# Substitutions in a minibinder against a DUF6892 protein

Target, a DUF6892 domain-containing protein from Streptomycetaceae: MTAFRDFNFKLLVVEQLMYWDKTLTPEFSLREHMRARGVEDLDAYVEEKELEYTVLDEARAYFEALEIPAELLATVEELTFDGGHQAFMECAPVWDGEDDLFDVRSLDDLDLLPNLKLFTGARELTLTIPDAVEVLEARGIATR

Starting minibinder, 63 residues: MDEKEKWRNYVERKAELAEKYPEVFLEVLAEARKGRYKDMLLMIEDPEKFSPPIREFIEELAR

Structure prediction before any mutation:
């Protein structure tokens, strides 16, 4: 069993594998997930519960429990950080991308990705991890 | 699918500019968070609030 230490780092891996490569299946849709639980109008649910700018508990539980096999993690050669990731929207359906909600706070999970070669958007991490570029490059990962 | 490709192209262009102008990029990012812009491209609508390097960065990104 492979355990991620940083939830937001895990979401970067989910973005690559589930939403771009489509090798991690089934694809998670928060709207469909909540509809299956009796919440027909996700927007109304978020407003009523005052959940704007937060990760919904249901999404956090889903992605925390999601198992990603080491064989699949080994296929990850690129990661990207950007506030517009679908994985972020499937966690926080009302979120504007310009705060720290999805900032990566630890790069320890790089140990889970033995074939990572390129990290795009690495400089967006440096407000929270000032040496993020140096850490990545020290591990032989090209940064953009 | 076209929207996903457009988004990826935007992300790659942003990363390219951030690599070319790393110090300006950090200032842009910090200013976007301070002003809570939903999209940093919206900073172009308040040009007098930002230094010329920041404005030029956002204008290039928006192109």
């Amino acid at each position: 069993m492979t355990a991620f230490r940083d939830f937001n780092f895990k979401l970067l891996v989910v973005e690559q594998l589930m939403y771009w490569d489509k090798t991690l299946t089934p694809e998670f849709s928060l709207r469909e997930h909540m509809r299956a639980r009796g919440v027909e109008d996700l927007d109304a649910y978020v407003e009523e519960k005052e959940l704007e700018y937060t990760v919904l508990d249901e999404a956090r539980a889903y992605f925390e429990a999601l198992e990603i096999p080491a064989e699949l993690l080994a296929t990850v050669e690129e990661l990207t950080f950007d506030g517009g990731h679908q994985a972020f929207m499937e966690c926080a359906p009302v979120w504007d991308g310009e705060d720290d909600l999805f900032d990566v706070r630890s790069l320890d999970d790089l140990d889970l990705l033995p074939n990572l070669k390129l990290f795009t958007g690495a400089r967006e991490l440096t407000l929270t991890i000032p040496d993020a570029v140096e850490v990545l490059e020290a591990r032989g990962i090209a940064t953009r | 699918m076209d929207e996903k490709e457009k988004w990826r192209n935007y992300v790659e262009r942003k990363a390219e500019l951030a690599e070319k102008y790393p110090e300006v990029f950090l200032e842009v990012l910090a200013e976007a968070r301070k002003g809570r812009y939903k999209d940093m491209l919206l900073m172009i609508e308040d040009p007098e609030k930002f230094s010329p390097p920041i404005r030029e960065f956002i204008e290039e990104l928006a192109r």

The site on the target combined an aromatic patch at W20 and H85, acidic loops around D82 and D96 to D103, and a surface bearing R123, E124, L127 and R144. The binder's first helix ran from target W20 past D82 toward R123, its second helix lay against E124 and L127, and the following loop reached D96. All structures and binding effects here were computed, and however reasonable they look, none was measured.

Each trial modified the best design so far, called the baseline.

## Helix 1, from target W20 to R123

Trial 1 made the substitution W7Y in helix 1, where the tryptophan rested against target W20, D82, G84 and H85 and hydrogen-bonded to D82. Predicted binding was stronger, and Y7 entered the baseline. The tyrosine kept those contacts and added hydrogen bonds to the side chain and backbone of target H85, while binder R33 gained contact with target D99. A ring tipped with a hydroxyl probably suited this partly aromatic, partly polar pocket.

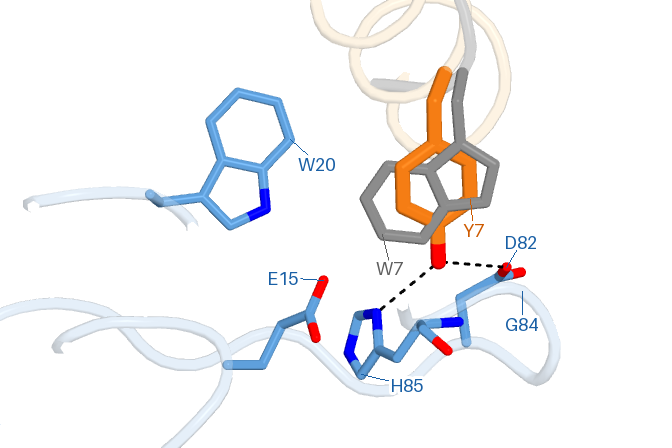
W7Y, with the old side chain in gray, the new one in orange, and target E15, W20, D82, G84 and H85 in blue. Here and below, any dashes link polar atoms that lie close in one sampled model; a bond that most other predictions lack is treated as absent in the text.

Trial 2 tested K4L, replacing a lysine that hydrogen-bonded to target Q86 in the baseline. The substitution was predicted to improve binding and was kept. L4 lay against target W20, and binder E12 picked up contact with target R144. Covering the indole with a hydrophobic side chain was plausibly worth more than the lost hydrogen bond.

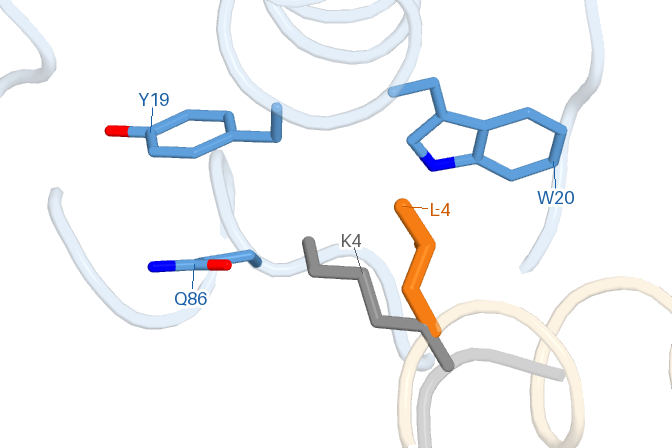
K4L beside target Y19, W20 and Q86.

In trial 3, E19D shortened a helix 1 glutamate that touched target R123. Predicted binding hardly changed, so E19 stayed. The aspartate formed a salt bridge with R123 and touched target R144, and binder P22 also met R123. The new charge pair may have gained little over leaving both groups in water.

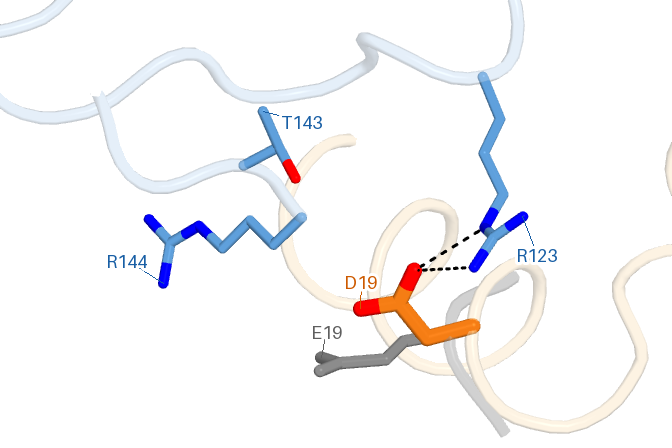
E19D with target R123, T143 and R144.

Trial 4 introduced Y7R, exchanging the tyrosine that contacted target W20 and G84 and hydrogen-bonded to D82 and H85. The predicted effect was negative, and Y7 was retained. Arginine made salt bridges with target E15 and D82 and hydrogen bonds to H85 and the G84 backbone, but lost W20. Charge pairing apparently could not replace an aromatic ring here.

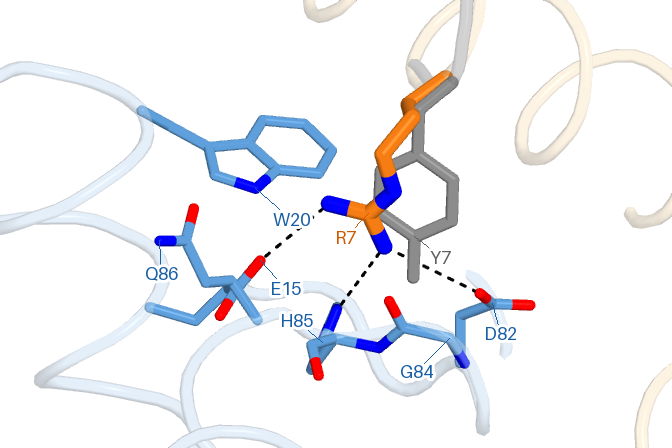
Y7R among target E15, W20, D82, G84, H85 and Q86.

## The binder loop and the middle of helix 1

Trial 5 placed Y37H in the binder loop, where the tyrosine only grazed target D96 and E98. It was predicted to be harmless, without benefit, and was not adopted. H37 just brushed D96, suggesting that neither ring contributed much at this edge.

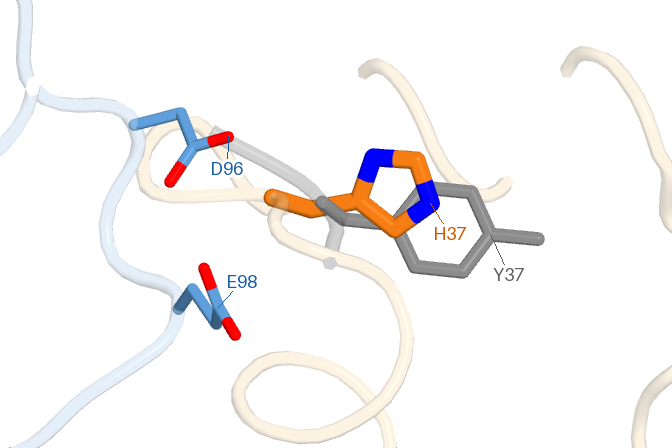
Y37H near target D96 and E98.

Trial 6 made R8L at a helix 1 arginine that leaned on target W20. Predicted binding stayed level, leaving the baseline unchanged. Leucine also contacted W20, although binder E12, E19 and L29 lost their packing against target R144, R123 and L127, respectively. Either leucine or the aliphatic stem of arginine seemed able to cover this side of the indole.

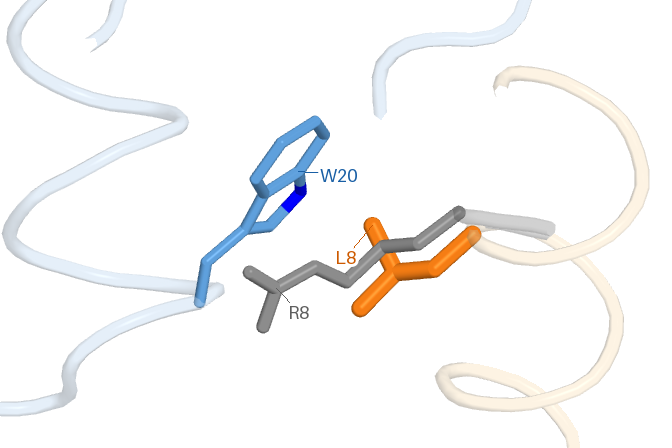
R8L next to target W20.

Trial 7 combined V11K, E12F, A15Q and Y37N. Binder V11 had touched target D82, E12 and A15 had met R144, the former through a salt bridge, and Y37 had skimmed D96 and E98. Predicted binding was far weaker, and the set was dropped. The variant could not be placed reliably on the target. Larger side chains at 11 and 15 may have crowded helix 1, and phenylalanine could not keep the salt bridge, but no single cause was isolated.

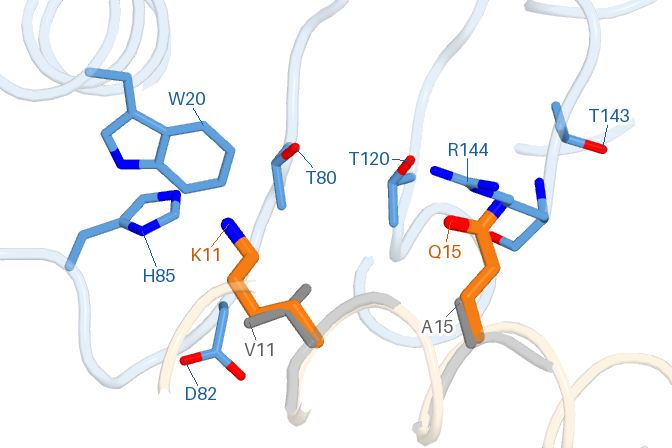
V11K and A15Q, with the variant laid onto the earlier pose, near target T80, D82, T120 and R144.

## Helix 2 and helix 1 across the site

Trial 8 added a hydroxyl through F25Y, on a helix 2 ring that sat against target R123 and E124. The predicted effect was neutral, and F25 remained. Y25 still touched R123 and hydrogen-bonded to E124. Binder E19 shifted from target R123 to R144, while binder E12 and L29 lost packing with R144 and L127. These losses may have offset the new bond.

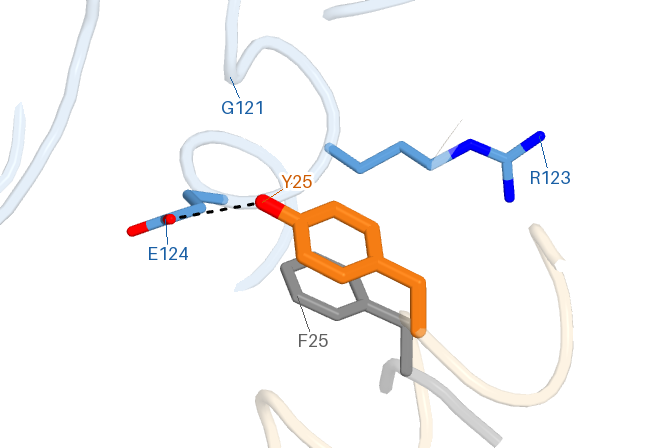
F25Y with target G121, R123 and E124.

In trial 9, A32T enlarged a helix 2 alanine that scarcely reached target E98. It made no appreciable difference to predicted binding and was set aside. T32 had no persistent target contact, consistent with a position outside the working interface.

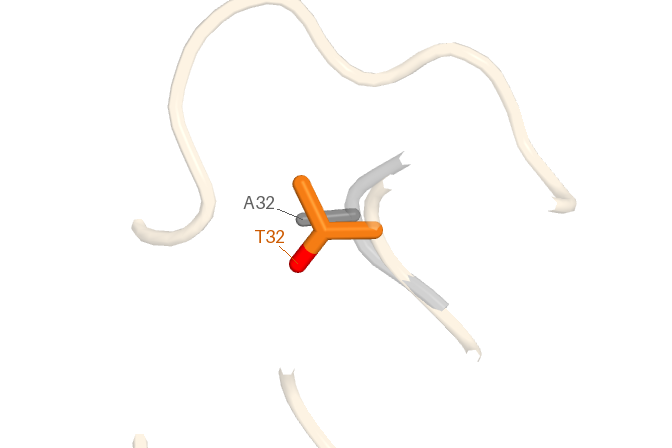
A32T, with no target residue near enough to draw.

Trial 10 tested Y7G, removing the side chain that lay among target W20, D82, G84 and H85. This was predicted to impair binding severely, so Y7 stayed. No dependable bound arrangement emerged. Glycine offered neither ring nor hydroxyl and may also have loosened the helix. Together with trials 1 and 4, this pointed to position 7 as an aromatic anchor.

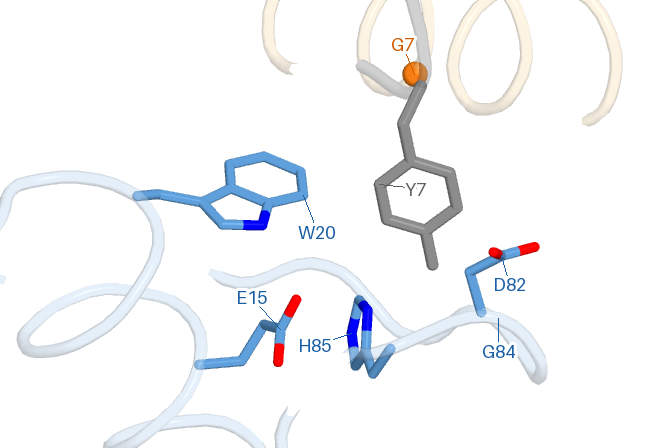
Y7G amid target E15, W20, D82, G84 and H85.

Trial 11 used E19Q to neutralize the glutamate beside target R123. Binding was predicted to be much the same, and the baseline held. Q19 touched both R123 and R144 on the target. Since glutamate, aspartate and glutamine fared alike, a negative charge seemed dispensable here.

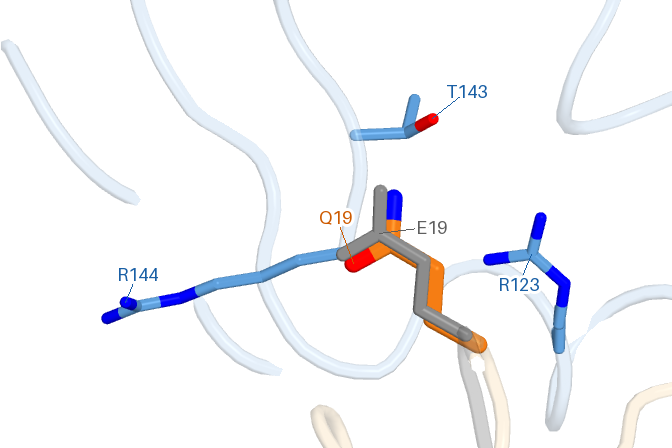
E19Q beside target R123, T143 and R144.

## Around the target's acidic loop

Trial 12 combined A15D, R33G, D39N and L42A. Binder A15 had contacted target R144, and R33 had touched E98 and D99 and formed a salt bridge with D103. Binder D39 in the loop and L42 in helix 3 had no lasting target contacts. The set was predicted to be very harmful and was discarded. D15 met target G121, G33 only grazed E98, and N39 and A42 stayed off the target. Losing the R33 contacts, or destabilizing the binder through G33 or A42, could have been responsible, but this trial did not separate them.

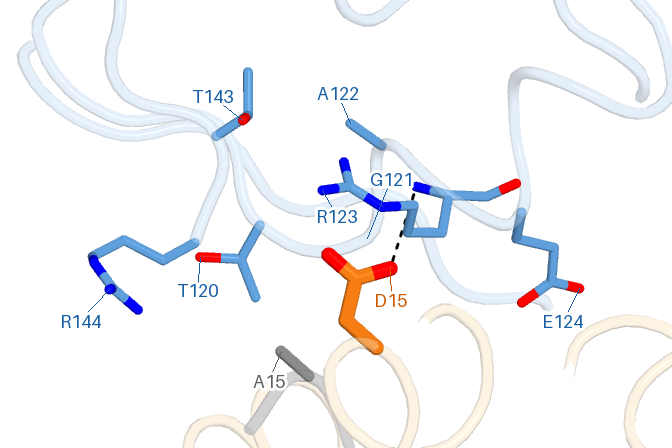
A15D from the combined variant, near target T120, G121, R123 and R144.

Trial 13 brought together R8K, A30K, R36H and K38V. Binder R8 had rested on target W20, A30 in helix 2 had no regular partner, R36 had salt bridges with D96 and E98, and K38 had touched D96. The predicted effect was positive, and all four were carried forward. K8 kept W20, V38 kept D96, and binder K30 and L26 both reached target L127. H36 gave up the salt bridges and only brushed D96. Added nonpolar contact may have outweighed that loss, though no one substitution could be credited.

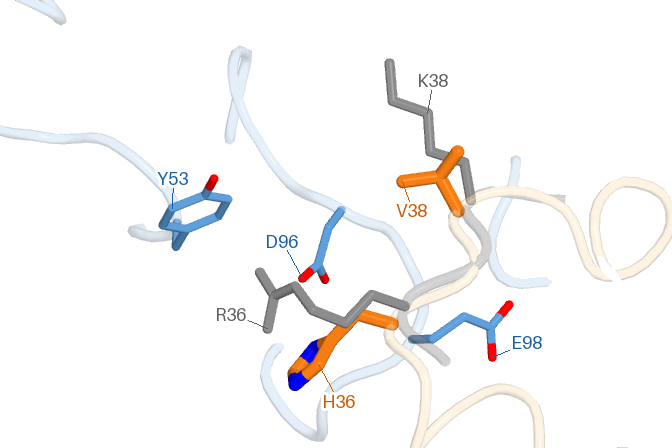
K38V and R36H with target Y53, D96 and E98.

Trial 14 made D39N alone, at a loop aspartate without a stable target contact. It was predicted to be helpful and joined the baseline. N39 also stayed off the target, but binder V38 gained contact with target G83 and G97. Binder R33 traded target D99 for L127, which binder L26 no longer touched. The effect was presumably indirect: removing a negative charge may have let the loop settle closer to an acidic surface.

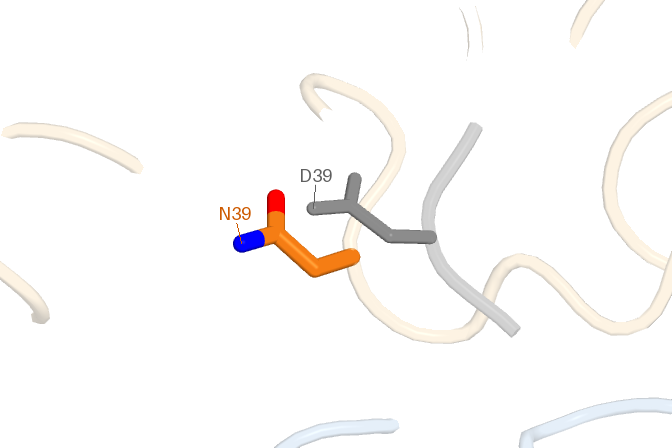
D39N, with no target residue within drawing distance.

Trial 15 applied L4V, K8R, H36R and V38A. Binder L4 and K8 had contacted target W20, and H36 now touched E98. V38 had lain against target G83, D96 and G97, with a hydrogen bond between its backbone and that of D96. Predicted binding was weaker, and none was kept. V4 and R8 still met W20 and R36 formed a salt bridge with E98, but A38 retained only its packing on D96. The smaller side chains at 4 and 38 were plausible causes, though neither was tested alone.

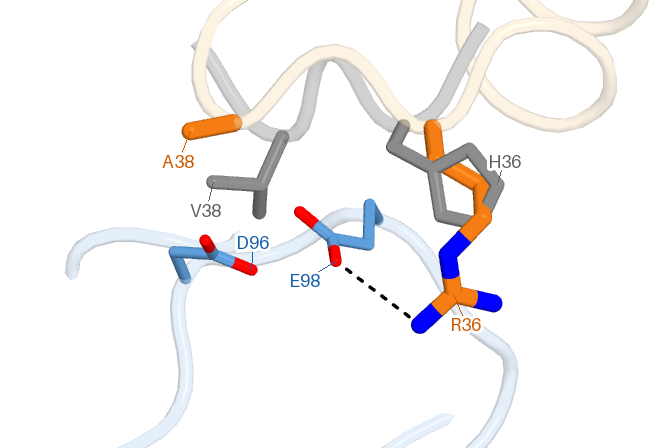
V38A and H36R near target D96 and E98, with the old binder laid onto the new pose.

## Helix 1 over the target's strands

Trial 16 combined K8M, V11E, E19R and Y37R. Binder K8 had touched target W20, V11 had sat on T80 and D82, E19 had met R123, and Y37 had skirted D96. The predicted effect was strongly negative, and the baseline stood. No trustworthy complex was obtained. E11 may have been repelled by target D82, and R19 by target R123. Both sets that put a charge at position 11 fared badly, which cast suspicion on that change without isolating it.

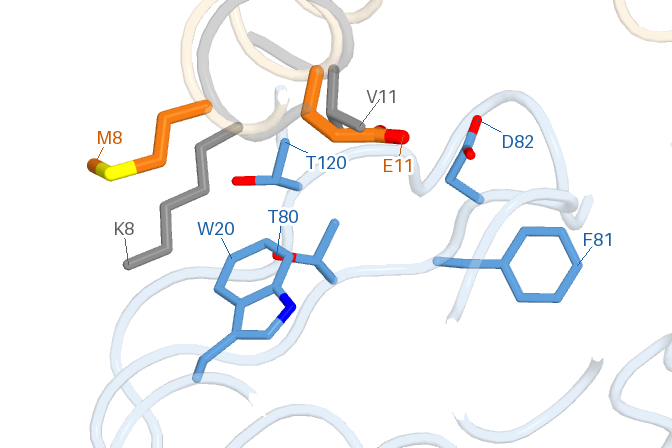
V11E and K8M, with the variant laid onto the earlier pose, near target W20, T80, F81, D82 and T120.

Trial 17 tested A15D by itself, replacing the alanine against target R144. Predicted binding was essentially unchanged, and A15 remained. D15 contacted target T120 and G121, hydrogen-bonded to the G121 backbone and formed a salt bridge with R123. Binder A18 also touched R123 and E19 paired with its charge, but binder E12 lost its salt bridge to target R144, so gains and costs may have cancelled. With D39N also tolerated alone, R33G or L42A became the likelier cause in trial 12, although the baselines differed.

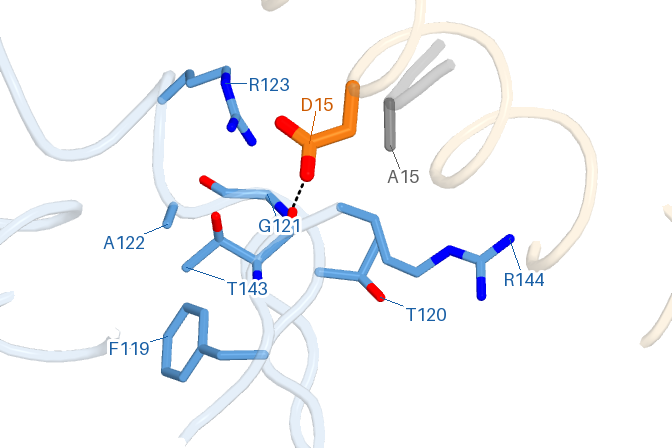
A15D alone, near target T120, G121, R123 and R144.

## The whole interface

The best design came from trial 14 and carried K4L, W7Y, R8K, A30K, R36H, K38V and D39N. Its predicted binding was far stronger than that of the starting design, and its interface was modelled with confidence.

Final sequence: MDELEKYKNYVERKAELAEKYPEVFLEVLKEARKGHYVNMLLMIEDPEKFSPPIREFIEELAR

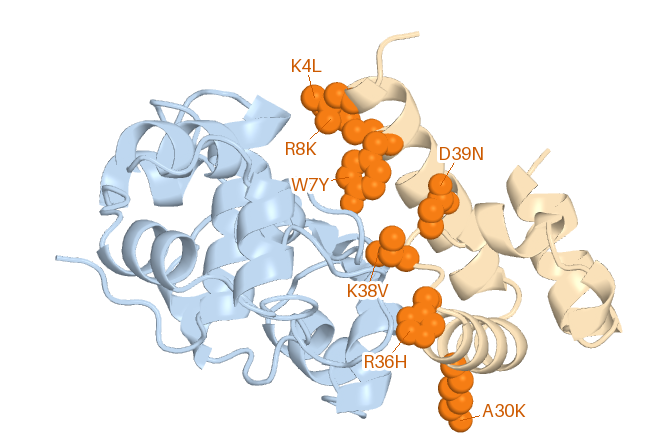
The final complex, with the target in pale blue, the binder in pale orange and side chains that differ from the start as orange spheres.

The predictions most clearly favored an aromatic residue at binder position 7, with tyrosine the best tried, lying against target W20 and hydrogen-bonding to D82 and H85. They also favored leucine at 4 against W20, while position 8 accepted leucine or a long basic side chain. Along helix 1, the best design kept a compact V11 on target T80 and D82, and salt bridges from E12 to R144 and from K14 to D82 and E124, although K14 was never varied.

On helix 2, the favored design placed an aromatic ring at 25 against target R123 and E124, L29 and K30 against L127, and R33 opposite D103. In the loop, the predictions favored valine at 38, close to target G83, D96 and G97, and neutral asparagine over aspartate at 39. Modest changes at binder 19, 32 and 37 made little difference.

The clearest thing to avoid was losing the ring at 7. Combined substitutions also argued, less directly, against a charge at 11 and against trimming 4, 33, 38 or 42. New salt bridges did not reliably strengthen predicted binding, especially when close packing was lost along the way.